Mutational analysis of a minibinder against a bacterial phosphatase-family protein

The target is a bacterial phosphatidic acid phosphatase type 2/haloperoxidase domain-containing protein, represented by this sequence: METLLDYDRSLFYFLNAVFTNPVFDAVMPFVTDKANFLEIILLSWFAIFTLTGVKGRKTALILLVIVLISDQTTNLLKELFHRIRPCTALSDVRLLVGCGDSYSFPSNHATNIFATMLYLSYKYRMLSPLFIAIALTVAYSRVYVGVHYPLDITGGAVLGAGISFVAVTAERKLLPEQKMRGTD

The starting design, a 70-residue minibinder, serves as the first reference: SHEEMKLAFVRFLQTYIPLNRKEMRETRRQLREARERGASEDEIMRLENYLKDLEQLDMMMVARVHATLA

Here is the predicted structure of the unmutated complex.
């Protein structure tokens, strides 16, 4: 355990303080802030709901459920593990945004973005590279700006993938798709 | 706020449920008429599949509204 946390802290320092540049210093605080994208997120949800037919309406509702489960699960785990954020626990942090008051593990941003983007990758397979790139970029930004350890991100990504997998499995079992005869 | 967002989505769904149920009634009518005129199996299957999708959507919207308001 101590060896794993030592590697986690070392990787954090590298990504936060060593592997840096002025472009990332400007871009990552913007990327990491969900409020900057709230309008796009809401418009995208309504576009899926209204413009992609009855199947899209089902997809939009499942996305809402995924986000709700993701938020509740991460909040529960934060209260179980009580991990202190790097911006509070360490003295040498390059902090590019506000530190936040919640516990560090697992990252809400990472869990939410992986759960939603992996689900969208399942539903819209041609756009998978875009969705995965979005998830990786948002997750990376949390370490870069100084608010999360890499392990918080990894834990969030694994949890998000699990939530997405459960959602796909439940959807296939409870809402089976009706296929045209002769679609073999 | 988080609670205000949840209620806004519920109110949106409550507005949409009657529209979806109107589409369900219309689709049932079209299916009945297609069967009466002896329409092709493909046309009947398309209408049946669409109706089942609308019914699943109704169930999902009602369940989401109930879960938030309970």
């Amino acid at each position: 355990m101590e060896t794993l946390l030592d590697y986690d802290r070392s990787l954090f320092y590298f990504l936060n303080a060593v592997f840096t540049n002025p472009v990332f210093d400007a871009v990552m605080p913007f990327v990491t802030d969900k409020a900057n994208f709230l309008e796009i997120i809401l418009l995208s949800w309504f576009a899926i709901f209204t413009l992609t037919g009855v199947k899209g309406r089902k997809t939009a509702l499942i996305l809402l459920v995924i986000v709700l489960i993701s938020d509740q699960t991460t909040n529960l785990l934060k209260e179980l593990f009580h991990r202190i954020r790097p911006c509070t626990a360490l003295s040498d942090v390059r902090l590019l945004v506000g530190c936040g008051d919640s516990y560090s593990f697992p990252s809400n941003h990472a869990t939410n973005i992986f759960a939603t983007m992996l689900y969208l990758s399942y539903k819209y397979r041609m756009l998978s590279p875009l969705f995965i790139a979005i998830a990786l970029t948002v997750a990376y930004s949390r370490v870069y700006v100084g608010v999360h350890y890499p392990l918080d991100i990894t834990g969030g990504a694994v949890l998000g993938a699990g939530i997405s997998f459960v959602a796909v499995t439940a959807e296939r079992k409870l809402l089976p798709e009706q296929k045209m005869r002769g679609t073999d | 706020s988080h609670e205000e967002m949840k209620l806004a989505f519920v109110r949106f769904l409550q507005t949409y449920i009657p529209l979806n149920r109107k589409e369900m009634r219309e689709t049932r009518r079209q299916l009945r008429e297609a069967r009466e005129r002896g329409a092709s199996e493909d046309e009947i299957m398309r209408l049946e599949n669409y109706l089942k999708d609308l019914e699943q959507l109704d169930m999902m919207m009602v369940a989401r509204v109930h879960a938030t308001l309970a």

All structures described here, and all gains, losses and neutral effects, are computed rather than measured.

The first variant changes D to P at position 53, in the binder's second helix, where the aspartate rests against target V54 and forms salt bridges with K55 and K58. With this mutation, the binder is predicted to grip the target far worse. No reliable bound arrangement emerges, probably because proline both removes the negative charge and interrupts the helix's backbone hydrogen bonding.

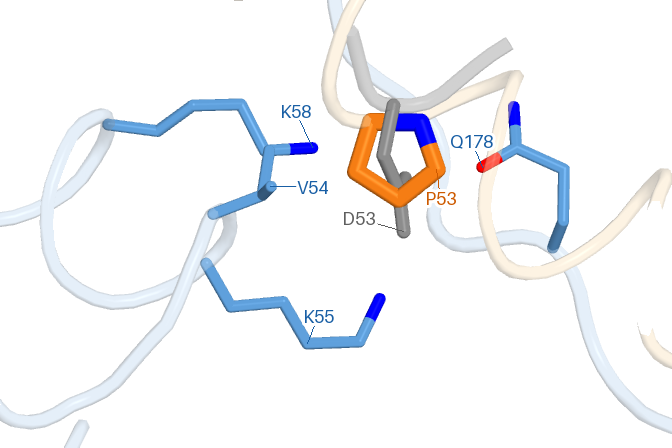
D to P at position 53, overlaid on the reference pose, with the old side chain gray, the new one orange and target V54, K55 and K58 blue. These views use one predicted model apiece and draw its polar contacts as dashes; the text counts only contacts that most of the models share.

The next variant changes M to Q at position 60, where the second-helix methionine lies against target K58, L61, I62 and L175. With glutamine in place, predicted binding is greatly reduced. The binder's placement becomes uncertain, and a polar amide presumably suits this largely aliphatic patch poorly.

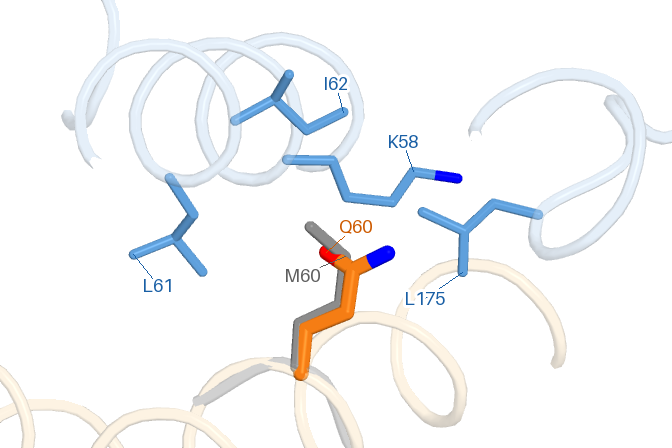
M to Q at position 60, overlaid on the reference pose beside target K58, L61, I62 and L175.

R to E at position 46 is then paired with M to F at position 60. Binder R46, also in the second helix, has no persistent target contact, while M60 occupies the patch just described. The modelled interface is far poorer than that of the reference, and its geometry is unresolved. A rigid ring may not fit where flexible methionine does, although the charge reversal could also contribute.

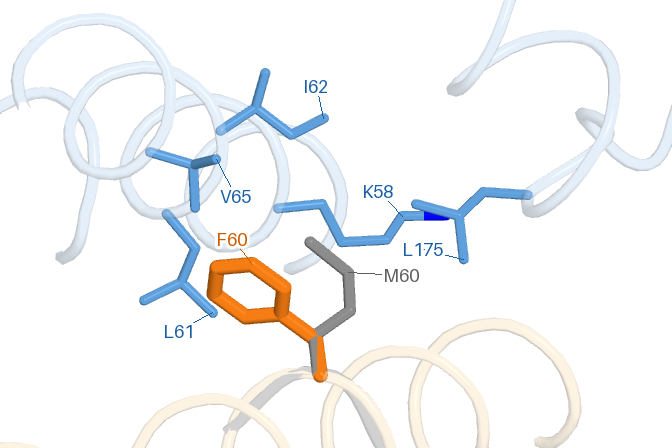
M to F at position 60, overlaid on the reference pose beside target K58, L61, I62 and V65.

Another variant combines D to R at position 53 with L to E at position 57. Binder D53 pairs with the two target lysines, and L57, a helical turn away, touches target V54, R57 and K58. In short, much weaker binding is expected. No dependable complex is obtained. Arginine probably repels the lysines, and glutamate may be a poor substitute for leucine's nonpolar packing, but the effects cannot be separated.

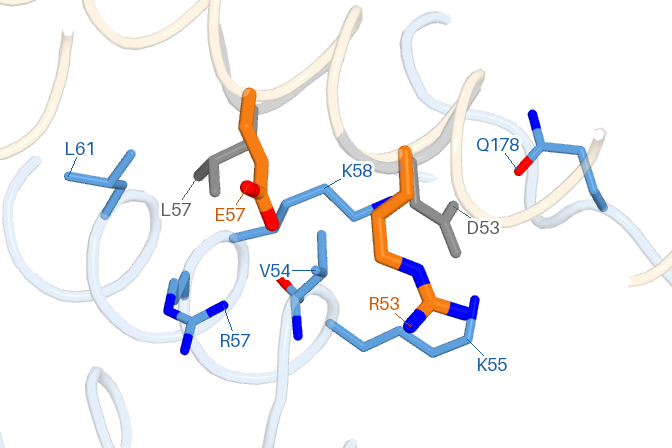
D to R at position 53 and L to E at position 57, overlaid on the reference pose beside target V54, K55, R57 and K58.

Q to E at position 56 comes with A to I at position 67, both in the second helix. Binder Q56 hydrogen-bonds to target K58 and the backbone of P176 and touches L175, whereas A67 has no steady partner. In silico, the pair should raise affinity, and this variant becomes the reference. E56 forms a salt bridge with target K58 and stays against L175, while I67 makes no lasting contact. The new charge pair is the likelier cause, though it is not tested alone. The gain comes even though binder L13 loses contact with target L61 and binder Y16 loses its hydrogen bond to target R57.

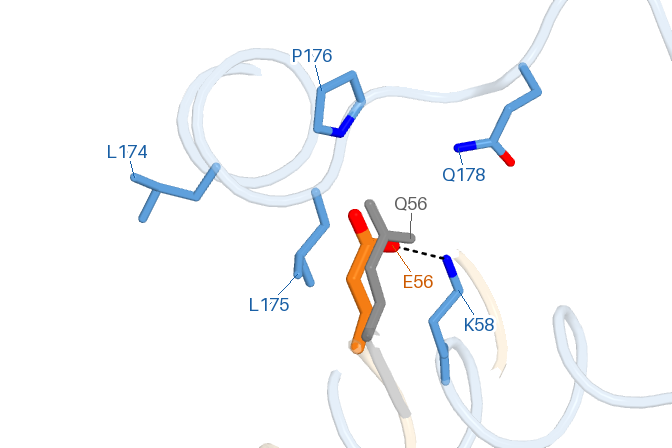
Q to E at position 56, with target K58, L175 and P176.

In the first helix, F to L at position 12 is combined with Y to K at position 16. Binder F12 sits against target W45, F46 and F49, and Y16 against target F49 and R57. The prediction classes this variant as strongly affinity-lowering. Its contacts cannot be assigned reliably. Removing both rings may weaken packing on the target's aromatic patch, and lysine would bring a positive charge near target R57.

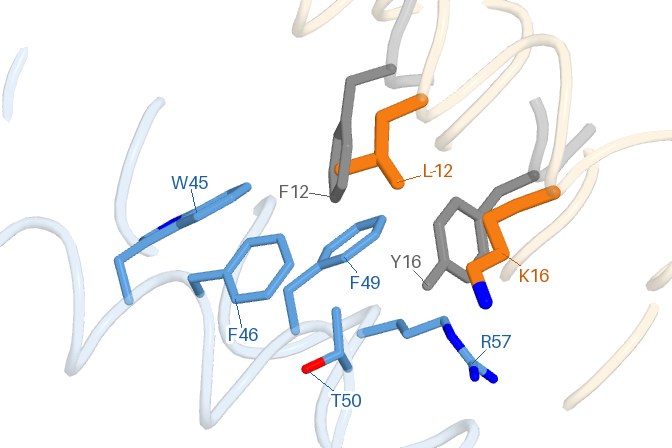
F to L at position 12 and Y to K at position 16, with target W45, F46, F49 and R57.

The following variant carries D to Y at position 53 and M to Y at position 61. Binder D53 bridges target K55 and K58, while M61, on the same helix, only grazes target F49 and L61. With both tyrosines, the binder is expected to hold the target far less well. It finds no convincing placement, plausibly because the salt bridges are lost, although extra bulk at either site may matter.

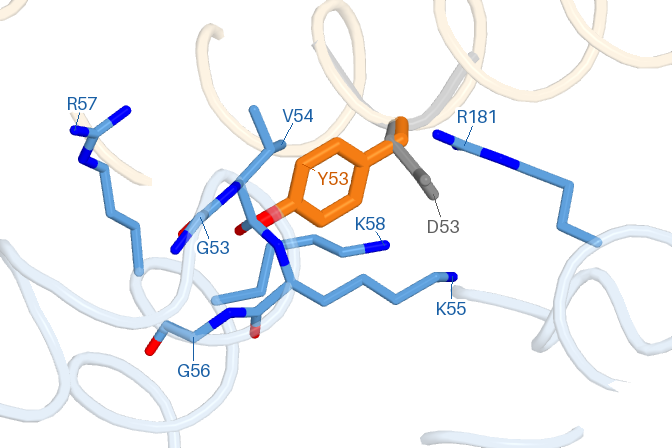
D to Y at position 53, overlaid on the reference pose beside target V54, K55 and K58.

Further along the second helix, V to I at position 62 accompanies R to M at position 64. Binder V62 has no stable target contact, and R64 just brushes target L61. With these mutations applied, predicted binding is enhanced, and both pass into the reference. Binder M64 now lies against target L61 and L64, while binder I62 remains unengaged. Exchanging a charged group for a nonpolar one beside two leucines probably extends the hydrophobic interface, though a contribution from position 62 is not excluded.

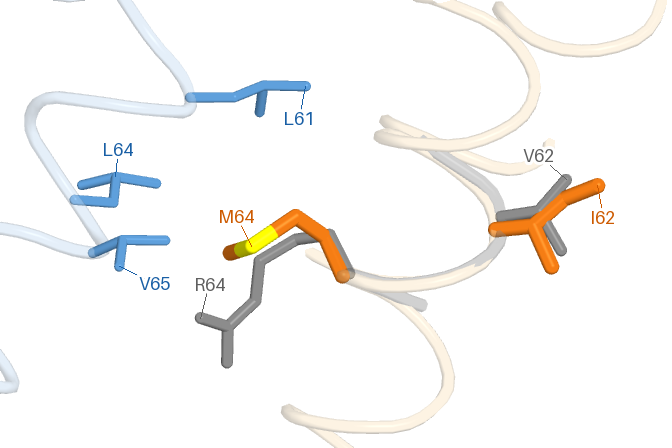
V to I at position 62 and R to M at position 64, with target L61, L64 and V65.

D to H at position 42 is next combined with E to Y at position 56. Binder D42, earlier in the second helix, has no consistent partner, whereas E56 pairs with target K58 and touches L175. The computed interface is much worse than that of the reference. H42 reaches target M180, Y56 keeps the L175 contact and hydrogen-bonds to the backbone of target L174, and binder M45 gains target Q178. However, position 56 loses its salt bridge, and binder D53 loses its contacts with target V54 and K55. The added contacts apparently cannot make up for the lost charge pairs.

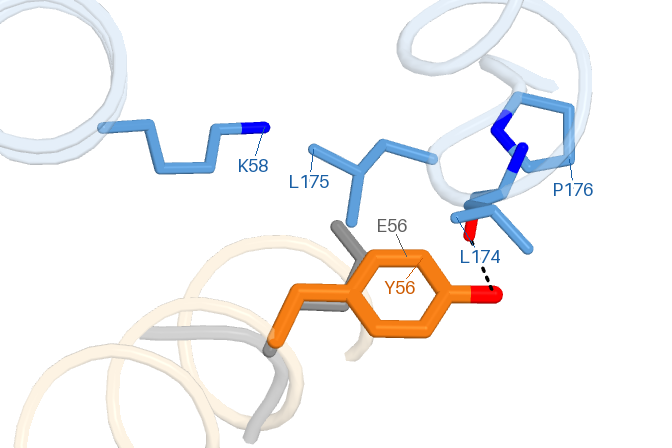
E to Y at position 56, with target K58, L174 and L175.

A further variant changes M to Q at position 45 and L to D at position 57. Binder M45 leans on target loop residues M180 and R181, and L57 on target V54, R57 and K58. Put briefly, the prediction is far worse binding, with no well-defined complex. As with glutamate earlier, an acid at position 57 seems unsuitable despite the basic neighbours, perhaps because the site is formed by their hydrocarbon stems. The loss of M45 may add to the effect.

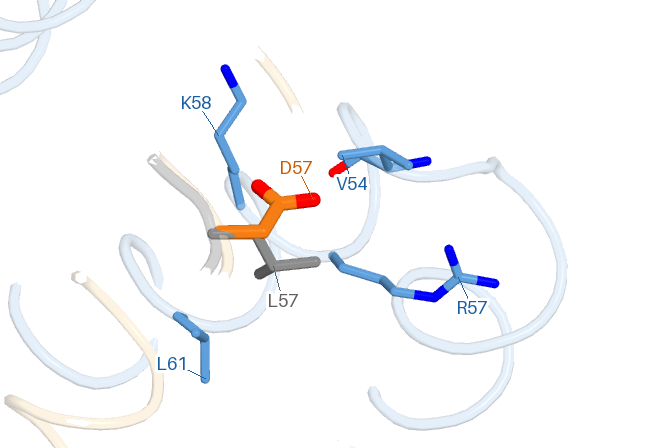
L to D at position 57, overlaid on the reference pose beside target V54, R57 and K58.

D to E at position 53 is then tried with L to Y at position 57, altering two residues that both contact target V54 and K58. In silico, these mutations should lower affinity sharply. The binding mode is left uncertain. Since the charge is preserved, the likely problem is shape, whether glutamate's extra length, tyrosine's bulk or both.

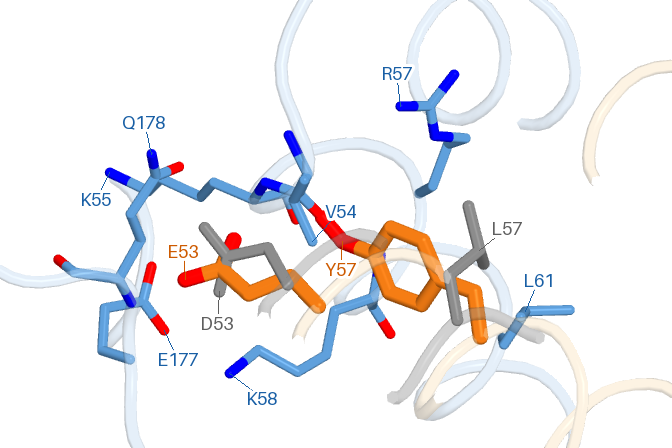
D to E at position 53 and L to Y at position 57, with target V54, K55, R57 and K58.

The next pair is K to H at position 52 and D to N at position 53. Binder K52 only skims target P176 and Q178, while D53 touches target V54 and bridges K55 and K58. This variant is predicted to be strongly affinity-lowering and yields no trustworthy pose. Asparagine is close to aspartate in size but neutral, which suggests that the charge matters, with the caveat that position 52 changes too.

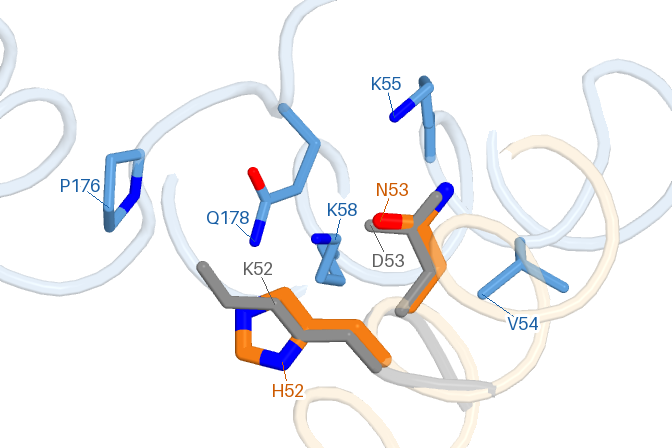
K to H at position 52 and D to N at position 53, overlaid on the reference pose beside target K55, K58, P176 and Q178.

F to L at position 12 returns, now with N to D at position 49. Binder F12 contacts the target's aromatic patch, and N49, in the second helix, contacts target Q178. With these mutations, the binder is modelled to grip about equally well, and the reference is retained. L12 still meets target W45, F46 and F49, and D49 still meets Q178. Elsewhere, the first helix gains some packing and the second loses some. Leucine thus appears tolerable, which implicates lysine at position 16, alone or in combination, in the earlier loss.

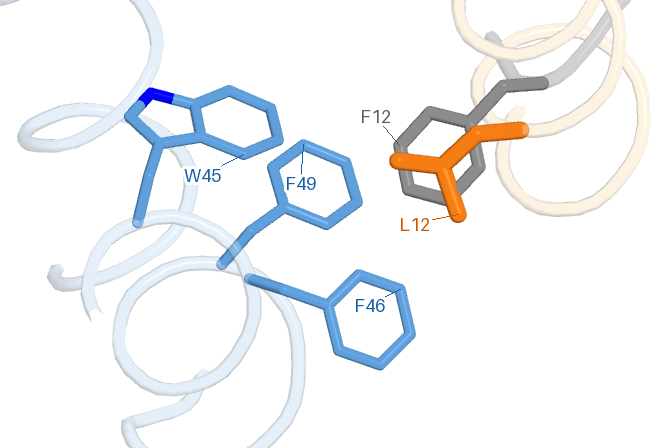
F to L at position 12, with target W45, F46 and F49.

A single mutation, D to G at position 53, replaces the side chain facing target V54, K55 and K58. With glycine in place, binding is expected to be reduced. G53 makes only glancing contact with target V54 and K58, and binder M64 loses contact with target L61. This supports a role for the aspartate's salt bridges, although glycine may also loosen the helix.

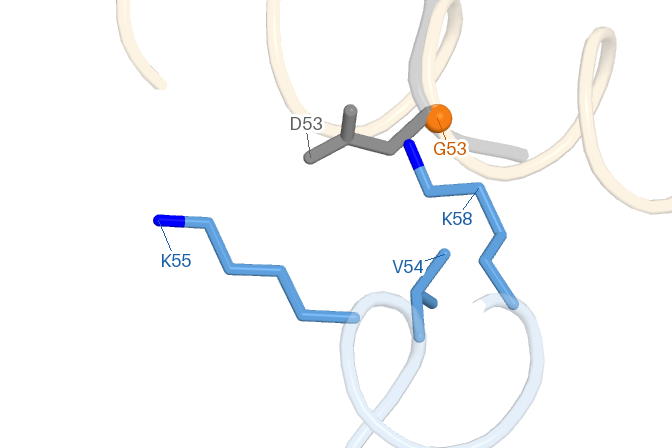
D to G at position 53, with target V54, K55 and K58.

M to R at position 60 alters a residue that, in the current reference, lies against target K58, L61 and I62. The predicted interface is far worse than that of the reference, and the binder cannot be placed with confidence. Arginine would put a positive charge on a nonpolar patch next to a lysine. Together with the glutamine and phenylalanine variants, this suggests a need for both hydrophobicity and a suitable shape.

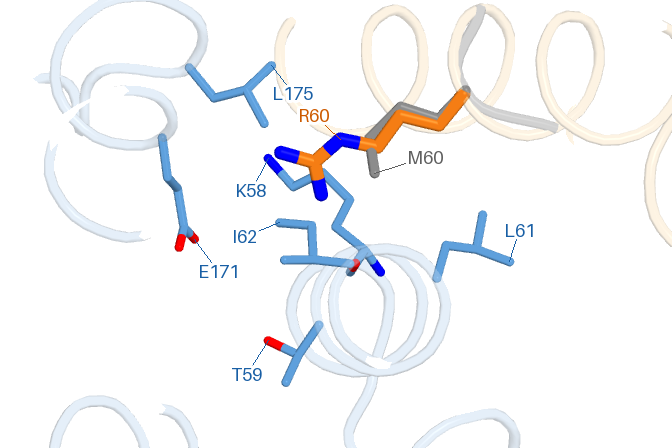
M to R at position 60, overlaid on the reference pose beside target K58, L61 and I62.

P to A at position 18 changes a first-helix residue with no sustained target contact. In brief, better binding is predicted, and the mutation is kept. A18 does not engage the target either, and binder D53 loses its packing against target V54 and K55 while keeping its salt bridges, so the contacts do not explain the gain. Alanine may allow a more regular helix than proline does.

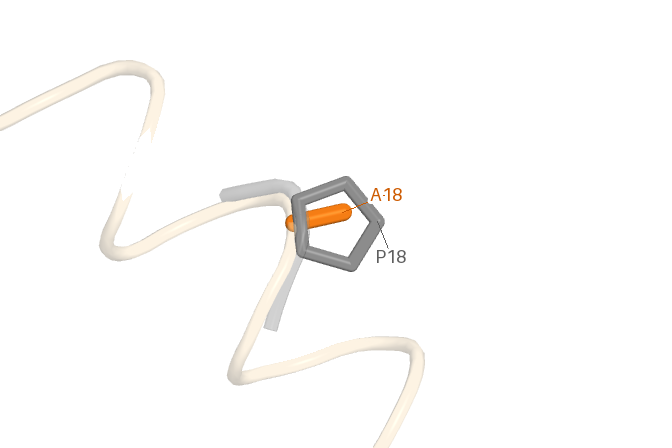
P to A at position 18, with no target residue close enough to be drawn.

This variant is the best overall, with a confidently modelled interface and far better predicted binding than the starting design. It carries P to A at position 18, Q to E at position 56, V to I at position 62, R to M at position 64 and A to I at position 67.

Its sequence is: SHEEMKLAFVRFLQTYIALNRKEMRETRRQLREARERGASEDEIMRLENYLKDLEELDMMMIAMVHITLA

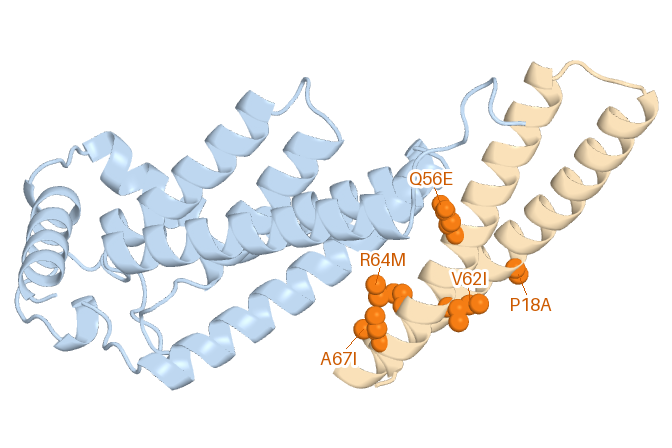
The final complex, with the target pale blue, the binder pale orange and the side chains that differ from the start as orange spheres.

The predictions favor a binder that meets the target's lysines with acids and the neighbouring helical surface with nonpolar side chains. In the second helix, this means aspartate at position 53 for target K55 and K58, glutamate at 56 for K58, leucine at 57 against V54, R57 and K58, and methionines at 60 and 64 over the target's L61, I62 and L64. In the first helix, binder F9, F12, L13 and Y16 cover the patch around target W45, F46 and F49, with leucine apparently acceptable at 12 and alanine preferred to proline at 18. Binder D42, M45 and N49 engage the target loop from Q178 to R181, and binder Y50 and L54 touch target V54, though their individual importance is not established.

The predictions disfavor replacing binder D53 or putting a polar or positive side chain at position 60. On the weaker evidence of paired mutations, they also disfavor acids at 57, aromatic rings at 56, 57 or 60, and lysine at 16.